A binder for the bacterial molybdopterin synthase sulfur carrier subunit has to solve a problem of mixed chemistry. The site combines strands bearing small aliphatic and aromatic side chains with exposed loop backbone and acidic groups, so nonpolar surface must be covered without leaving polar atoms stripped of water and unpaired. The binder examined here is a nanobody (VHH). All structures and outcomes come from structure prediction, and none rests on a binding measurement.

Target sequence: MPVVWIPSLMRALTDNRDQICVDGETLREVVQNLEAKHPGIRGRVIEDDRIKPGLAVSINGEVTNDGLRARVTANDEIHFVAAISGGSHRRA

Starting design: EVQLVESGGGVVQPGRSLRLSCAASGFTFSRFVTHWVRQAPGKGLEWIGNIWPFGDSHYNPSLKSLVTISRDDSTNTLYLQMNSLRAEDTAIYYCARMRHQRSGKGYWGKGTLVTVSS

The predicted pose of the binder on its target:
């Protein structure tokens, strides 16, 4: 199963879990399946059928250009980060 | 060929600061999240933190106040600034381009040794 690393800003929607395993062969499917487990997640990731402006996604450490069509395999790690903010945390 | 080469290690006194460098080549550095990891003698690997393209960084909470990660995409260089060094910071410091952060699978440098000695 792909592993989705949940950024701190979204963890209220995942019962404070930082990692969720979900199936999918594309990033779209992964987000759809993540939404089914944790309602509200899609609205934090997708806007107008695209990755939200200001949100960056990496798959296995590479920032993707393919948006929701990016291919995902069972061993992939997926991370989201706010691309506009300089650092998503600075507090202890 | 993907290469990561750390430099800047050496012997430093406790309480001093040190900046490590990692020269990256063989891949589009500006597209990848990169990491610093260390291994103290006889210990396991300890993740220090990472930095995304455009400078967004994340840290191991236990080290957050002591380290700063930065990058210069024009020179394909990753940096680790360490402050207030202590003897327990003695370790081999690696930079890495990880495919799997949990397992650490990916491309790693050979490391640079930092010795903090009074």
């Amino acid at each position: 199963m792909p592993v989705v690393w949940i950024p701190s800003l979204m963890r209220a929607l995942t019962d404070n879990r930082d990692q969720i395993c979900v199936d999918g062969e594309t990033l779209r499917e992964v987000v759809q399946n993540l939404e089914a487990k944790h309602p509200g997640i899609r609205g934090r990731v997708i806007e107008d059928d695209r990755i939200k402006p200001g949100l960056a996604v990496s798959i296995n450490g590479e920032v993707t250009n393919d948006g929701l069509r990016a291919r995902v395999t069972a061993n992939d790690e997926i991370h989201f980060v706010a691309a506009i903010s300089g650092g998503s945390h600075r507090r202890a | 060929e993907v290469q990561l080469v750390e430099s800047g290690g050496g012997v430093v006194q406790p309480g001093r600061s040190l900046r490590l460098s990692c020269a990256a080549s063989g891949f589009t550095f500006s597209r990848f999240v990169t990491h610093w990891v260390r291994q103290a003698p006889g210990k396991g690997l300890e993740w220090i933190g990472n930095i995304w393209p455009f400078g967004d960084s994340h840290y191991n909470p236990s080290l957050k106040s002591l380290v700063t990660i930065s990058r210069d995409d024009s020179t394909n260089t990753l940096y680790l600034q360490m402050n207030s060094l202590r003897a327990e910071d003695t370790a081999i410091y690696y930079c890495a381009r990880m495919r799997h952060q949990r397992s650490g699978k990916g491309y790693w440098g050979k490391g640079t040794l930092v010795t903090v000695s009074s």

Numbering is sequential along each chain and follows no antibody scheme. Initially, the binder's CDR1 lies along target G61 to V63, CDR2 covers the strands around target V57 and V81, and CDR3 reaches target N75 and E77. Each design is made from the running best and compared with it.

## Design 1: H58Y and H100K

If the binder takes on H58Y and H100K, its engagement with the target will likely be impaired. In the starting design, H58 of CDR2 grazes target V81, while H100 of CDR3 hydrogen-bonds to the backbone of target N75 and rests against target E77. The variant cannot be placed reliably, so its contacts offer no explanation.

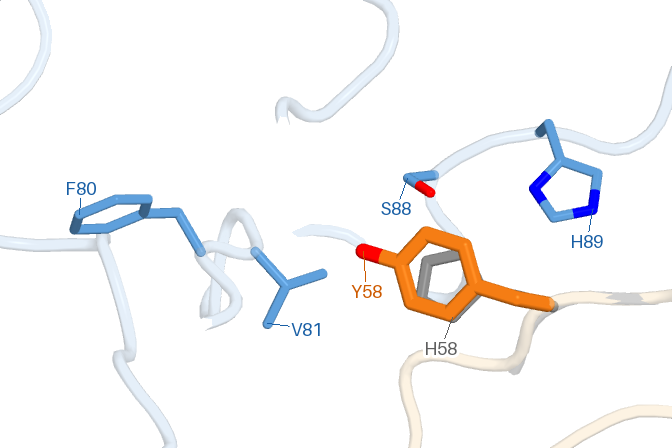
H58Y laid onto the earlier pose near target F80, V81, S88 and H89, with the old side chain gray, the new one orange and target residues blue. These views use one predicted model apiece and draw its polar contacts as dashes; the description keeps to bonds found in a majority of the models.

## Design 2: Q101L and R102I

Under Q101L and R102I, predicted affinity falls. In CDR3, the backbone of Q101 hydrogen-bonds to target E77, and R102 brushes target W5, Q19 and E77. No dependable pose emerges for the variant. Aliphatic side chains may suit this largely polar patch poorly, though their separate effects are unknown.

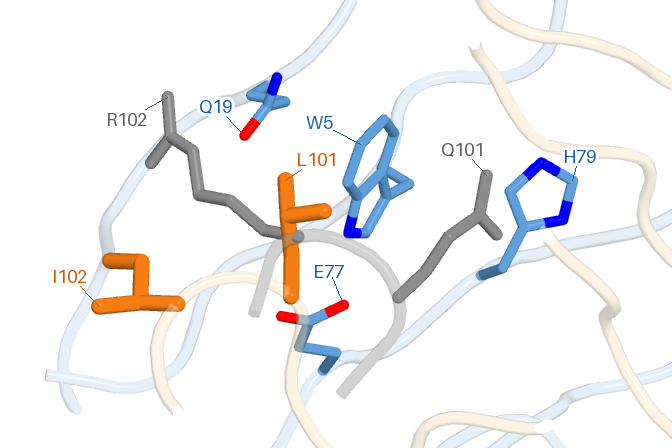
Q101L and R102I beside target W5, Q19, E77 and H79.

## Design 3: R99K and K105S

The binder is changed by R99K and K105S, both in CDR3, and the predicted result is stronger binding. R99 only skims target N60, G61 and E77, whereas K99 settles against target N60, perhaps because lysine fits where the broader guanidinium group does not. Position 105 makes no lasting contact before or after, but may still contribute. Both substitutions are carried forward.

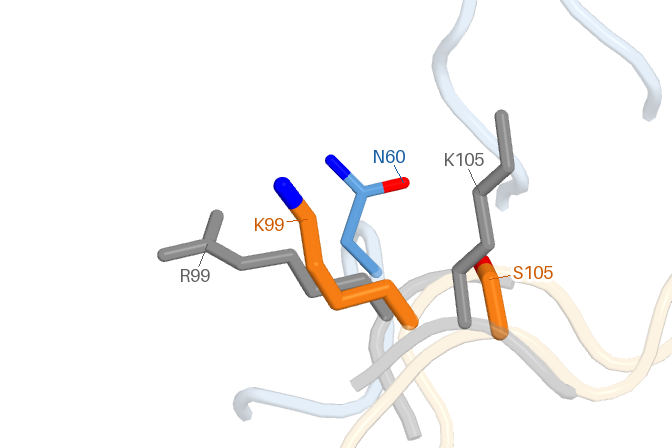
R99K and K105S, shown with target N60.

## Design 4: F32L and R102K

Assessed against the target, the variant with F32L and R102K is predicted to bind far less strongly than the running best. F32 of CDR1 lies against target G61 and E62. R102 by now contacts target V3, W5, Q19 and E77, hydrogen-bonding to Q19 and, through backbone, to E77. The variant has no trustworthy pose, and losing either the flat ring or the guanidinium group could be responsible.

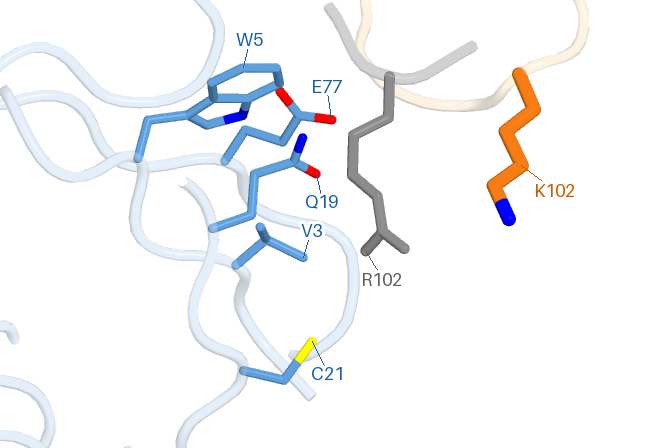
R102K laid onto the earlier pose, among target V3, W5, Q19, C21 and E77.

## Design 5: W52F and R102G

The variant with W52F and R102G has a much lower computed affinity than the running best. W52 of CDR2 spans target A56, V57, S58, V63, H79 and V81. Phenylalanine offers a smaller ring, and glycine removes the side chain that position 102 extends toward target W5 and Q19. Either loss may matter, but the variant's placement is too uncertain to interpret.

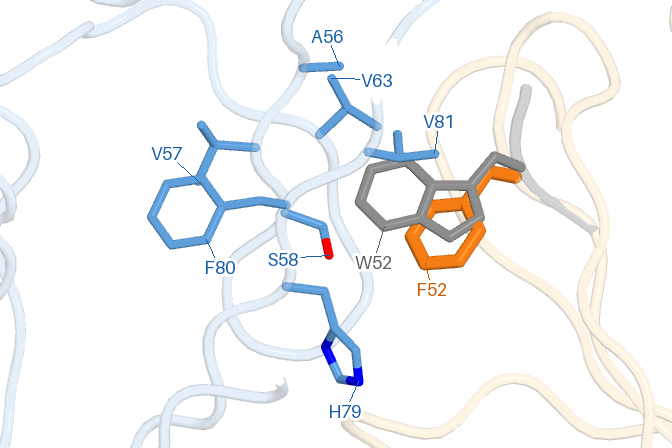
W52F laid onto the earlier pose, with target A56 to S58, V63 and H79 to V81.

## Design 6: T34M and S57G

If the binder takes on T34M and S57G, its engagement will likely be enhanced. Position 34 of CDR1 holds no steady target contact in either form, and G57 of CDR2 gives up serine's glancing approach to target H89 and R91. The pose shifts, bringing binder D56 against target I84. The benefit is presumably indirect, perhaps through loop conformation, and both substitutions join the running best.

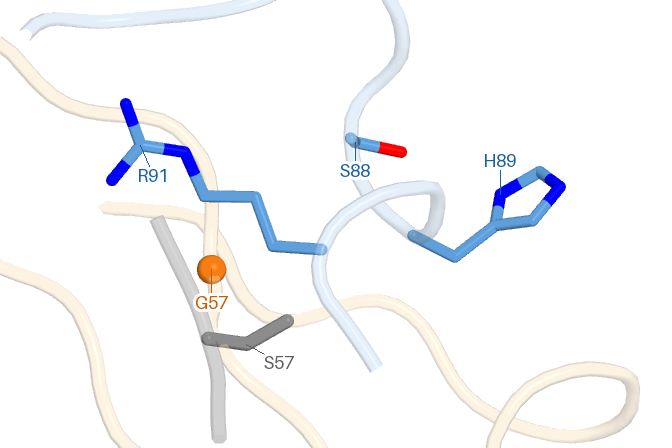
S57G near target S88, H89 and R91.

## Design 7: F32Y

Under F32Y, modelled affinity stays about the same. Tyrosine keeps the ring against target G61 and E62 and adds a hydrogen bond to the latter. That bond may only repay the cost of desolvating its partners. The running best retains F32.

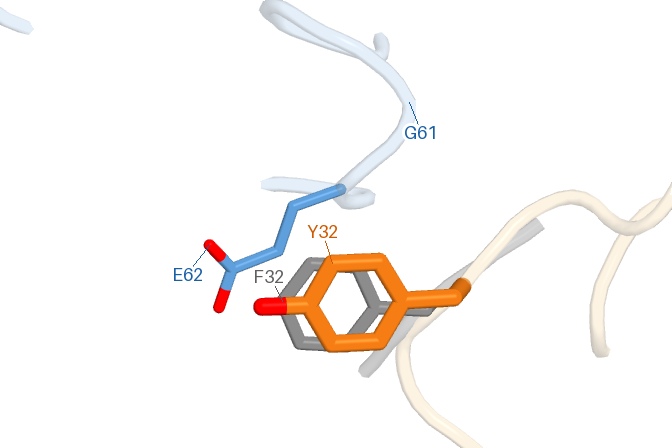
F32Y beside target G61 and E62.

## Design 8: D56I

The binder is changed by D56I in CDR2, and a large gain in predicted binding follows. D56 rests on target I84, whereas I56 only grazes target A82 and S88. The pose shifts and CDR3 changes partners. K99 takes over from H100 both the hydrogen bond to the backbone of target N75 and the packing against target E77. H100 meets target W5, and Q101 loses its backbone bond to target E77.

The gain plausibly reflects this rearrangement, or the removal of a carboxylate from nonpolar surroundings, more than packing by isoleucine itself. This design becomes the running best.

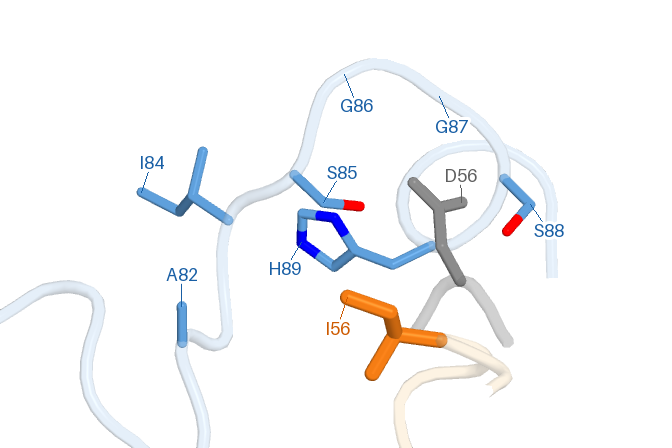
D56I with target A82 and I84 to H89.

## Design 9: W52F

Assessed alone, W52F gives a variant expected to bind far less strongly than the running best. Phenylalanine still meets target A56, V63 and V81 but no longer reaches target V57, S58 or H79. The full breadth of the indole appears necessary to cover these strands.

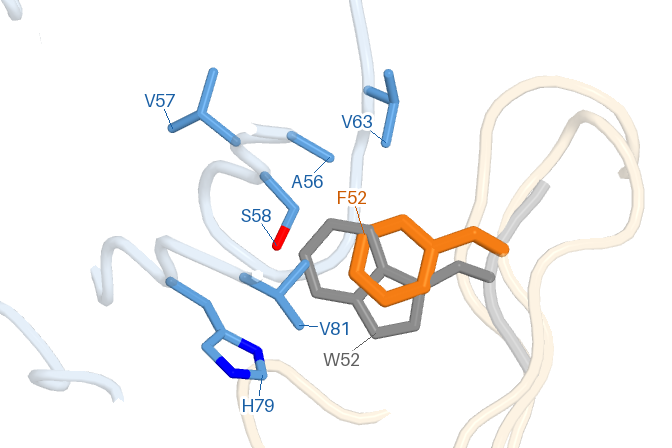
W52F with target A56, V57, S58, V63, H79 and V81.

## Design 10: F54H and H100V

For the variant with F54H and H100V, computed affinity is far below that of the running best. F54 of CDR2 covers target A56 and A83, a nonpolar patch that the more polar histidine leaves. V100 keeps target H79 and gains a backbone hydrogen bond to target E77, but loses target W5. Binder Q101 gains contacts with target E77 and H79, while the salt bridge from R102 to target D18 and the hydrogen bond from S103 to target E77 disappear. The cost could arise in either loop.

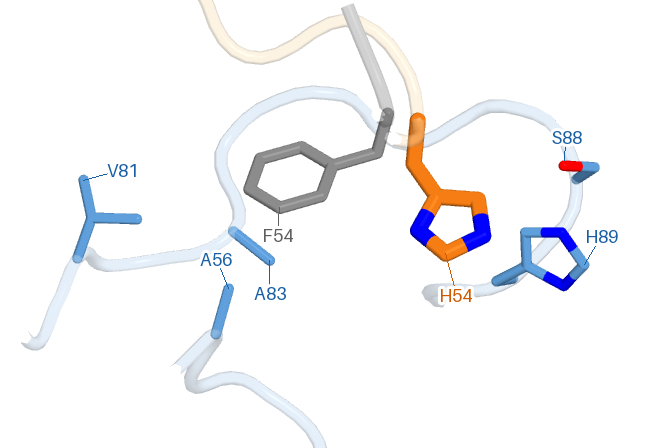
F54H near target A56, V81, A83, S88 and H89.

## Design 11: G57S and H100I

If the binder takes on G57S and H100I, its engagement will likely be greatly impaired. Restoring serine removes a faint contact with target S88. Like valine, I100 keeps target H79 and exchanges target W5 for a backbone bond to target E77. The pose shifts: Q101 reaches target W5 and H79, V33 replaces F32 against target G61, and R102 loses target W5 and D18. Branched aliphatic residues may disturb CDR3, although neither is tested alone.

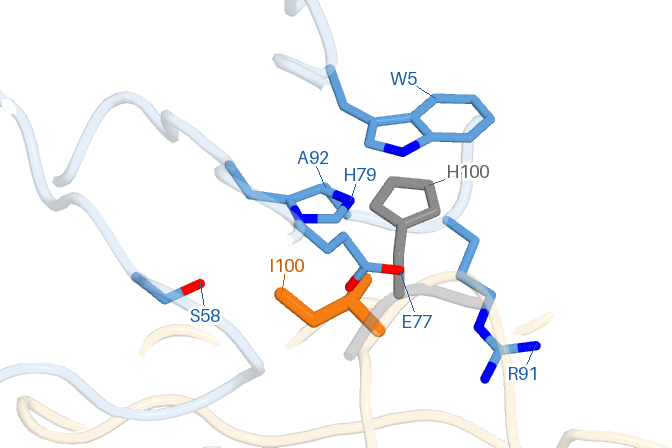
H100I with target W5, S58, E77 and H79.

## Design 12: I56V and S103F

Under I56V and S103F, predicted affinity drops sharply. V56 remains peripheral, lightly touching target A82 and A83. In CDR3, F103 loses serine's hydrogen bond to target E77 and finds no new partner, and R102 loses its salt bridge with target D18. These polar losses seem the likelier cause, but a contribution from valine cannot be excluded.

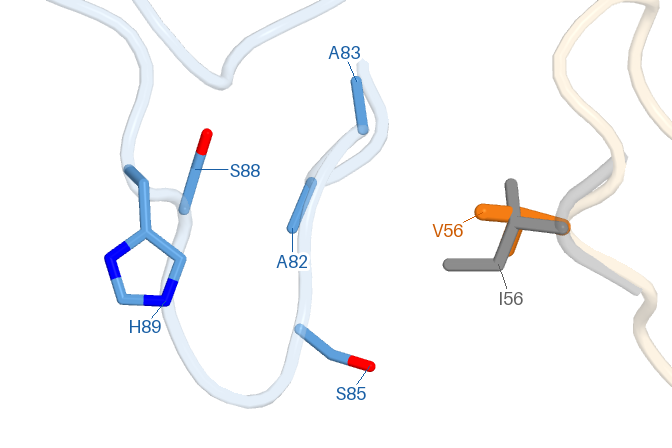
I56V near target A82, A83, S85, S88 and H89.

## Design 13: F32R and F54M

The binder is changed by F32R and F54M, with severe impairment of predicted binding. R32 forms a salt bridge with target E62 and a hydrogen bond to the backbone of target N60, leaving V33 to pack against target G61. M54 does not hold target A56 and A83, and S103 releases target E77. The new polar contacts apparently cannot offset these losses.

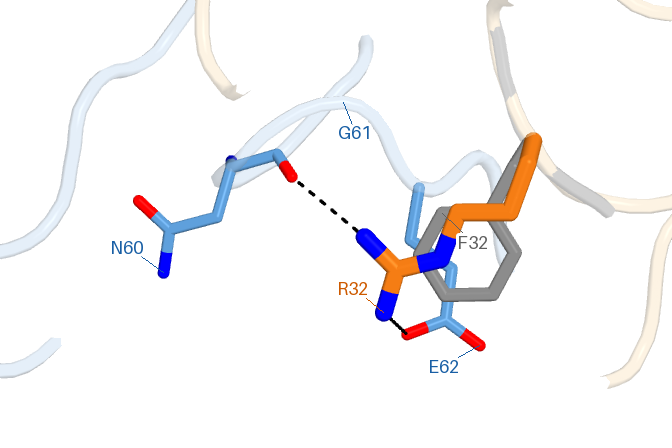
F32R beside target N60, G61 and E62.

## Design 14: W52F and K99N

When W52F and K99N are assessed together, the variant is predicted to bind much more weakly than the running best. In a shifted pose, F52 retains only target V63 and V81. The shorter N99 still meets target N60 and E77 but lacks the bond to the backbone of target N75, and S103 loses its bond to target E77. Since W52F is costly alone, the effect of K99N remains unresolved.

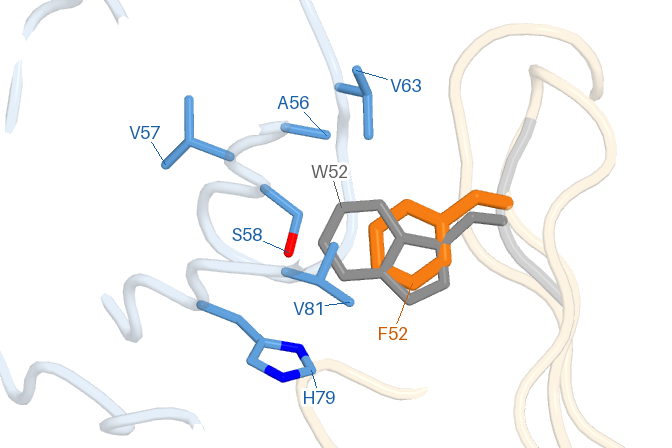
W52F with target A56 to S58, V63, H79 and V81.

## Design 15: H100F

The H100F variant has a far lower modelled affinity than the running best. Phenylalanine keeps target H79 but loses target W5. Although V33 gains packing against target G61, R102 parts from target D18 and S103 from target E77. Aromaticity alone seems insufficient, and histidine's smaller, polar ring may help arrange the neighboring loop residues.

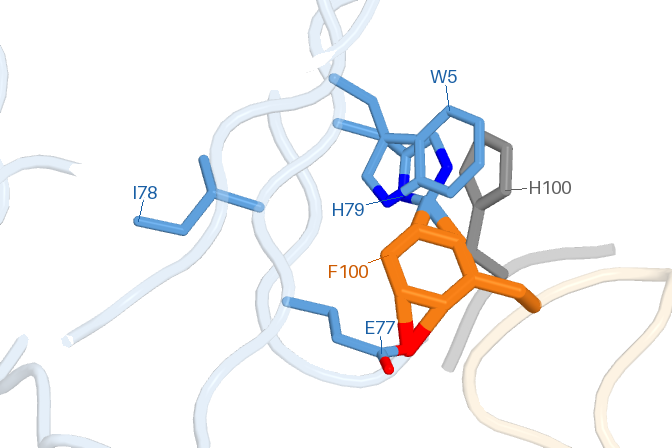
H100F with target W5, E77, I78 and H79.

## Design 16: R31E and S103K

If the binder takes on R31E and S103K, its engagement will likely be severely weakened. R31 of CDR1 forms a salt bridge with target E62 and a main-chain hydrogen bond with target V63. Glutamate would bring like charges together there, while K103 removes the hydroxyl available to target E77. These explanations are tentative because the variant has no reliable pose.

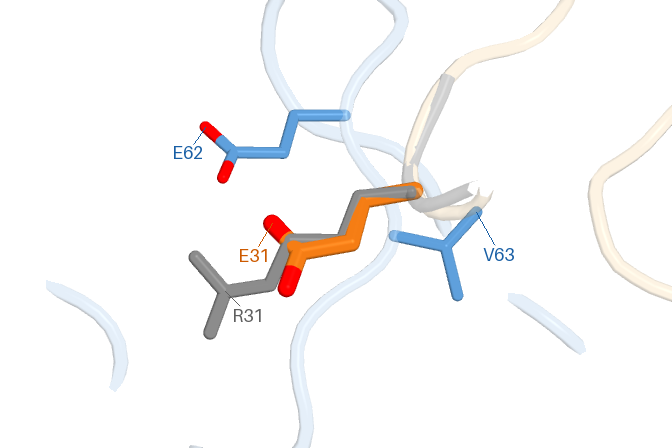
R31E laid onto the earlier pose, beside target E62 and V63.

## Design 17: R31H and S103F

Under R31H and S103F, computed affinity falls steeply. H31 preserves the main-chain bond with target V63 but not the salt bridge with target E62, and F103 again loses target E77. H100 exchanges target H79 for E77, and V33 gains packing against target G61. Losing polar bonds to these target glutamates is a plausible cause, though the substitutions cannot be separated.

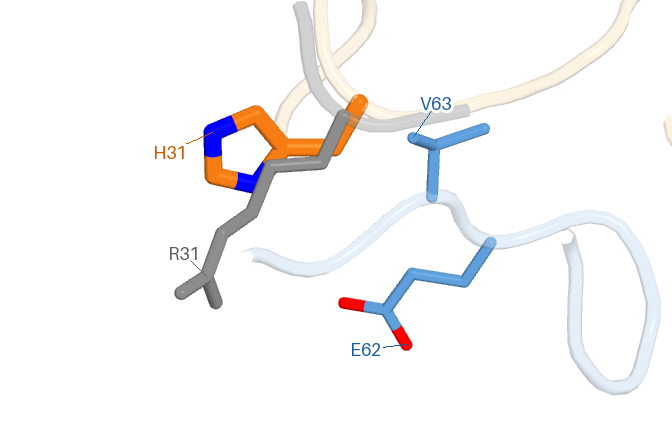
R31H beside target E62 and V63.

## Requirements of the site

The best design overall is design 8, which carries T34M, D56I, S57G, R99K and K105S. It is predicted to bind far better than the starting design, and its interface is modelled with confidence.

Final sequence: EVQLVESGGGVVQPGRSLRLSCAASGFTFSRFVMHWVRQAPGKGLEWIGNIWPFGIGHYNPSLKSLVTISRDDSTNTLYLQMNSLRAEDTAIYYCARMKHQRSGSGYWGKGTLVTVSS

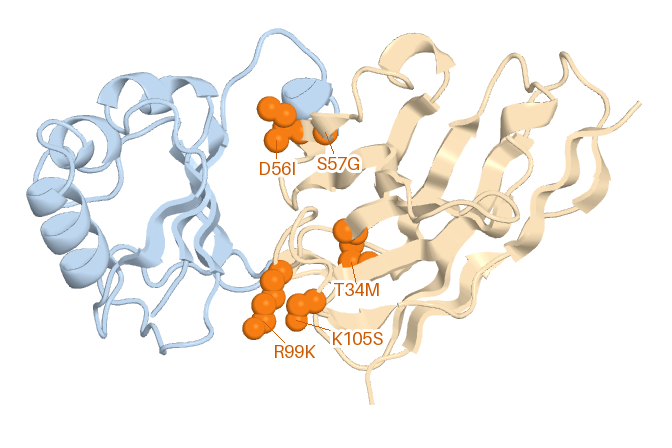
The whole final complex, with the target pale blue, the binder pale orange and side chains that differ from the start as orange spheres.

In CDR1, the predictions favor main-chain hydrogen bonds from R31 and V33 to target V63 and G61, arginine at 31 opposite target E62, and either phenylalanine or tyrosine at 32. In CDR2 they favor tryptophan at 52 across the target strands, supported by P53, F54 and H58 on nearby nonpolar residues, with isoleucine preferred to aspartate at 56. In CDR3 they favor polar partners: K99 at target N60, N75 and E77, H100 against target W5 and H79, R102 paired with target D18, and S103 bonded to target E77.

The clearest changes to avoid, each tested alone, are shrinking W52 to phenylalanine and replacing H100 with phenylalanine. Paired substitutions also argue, less directly, against removing the phenyl rings at 32 and 54, giving up the arginines at 31 and 102, or placing a bulky residue at 103. Added polar contacts do not by themselves raise predicted affinity, which is highest when broad aromatic cover of the strands coexists with partners for the target's acidic side chains.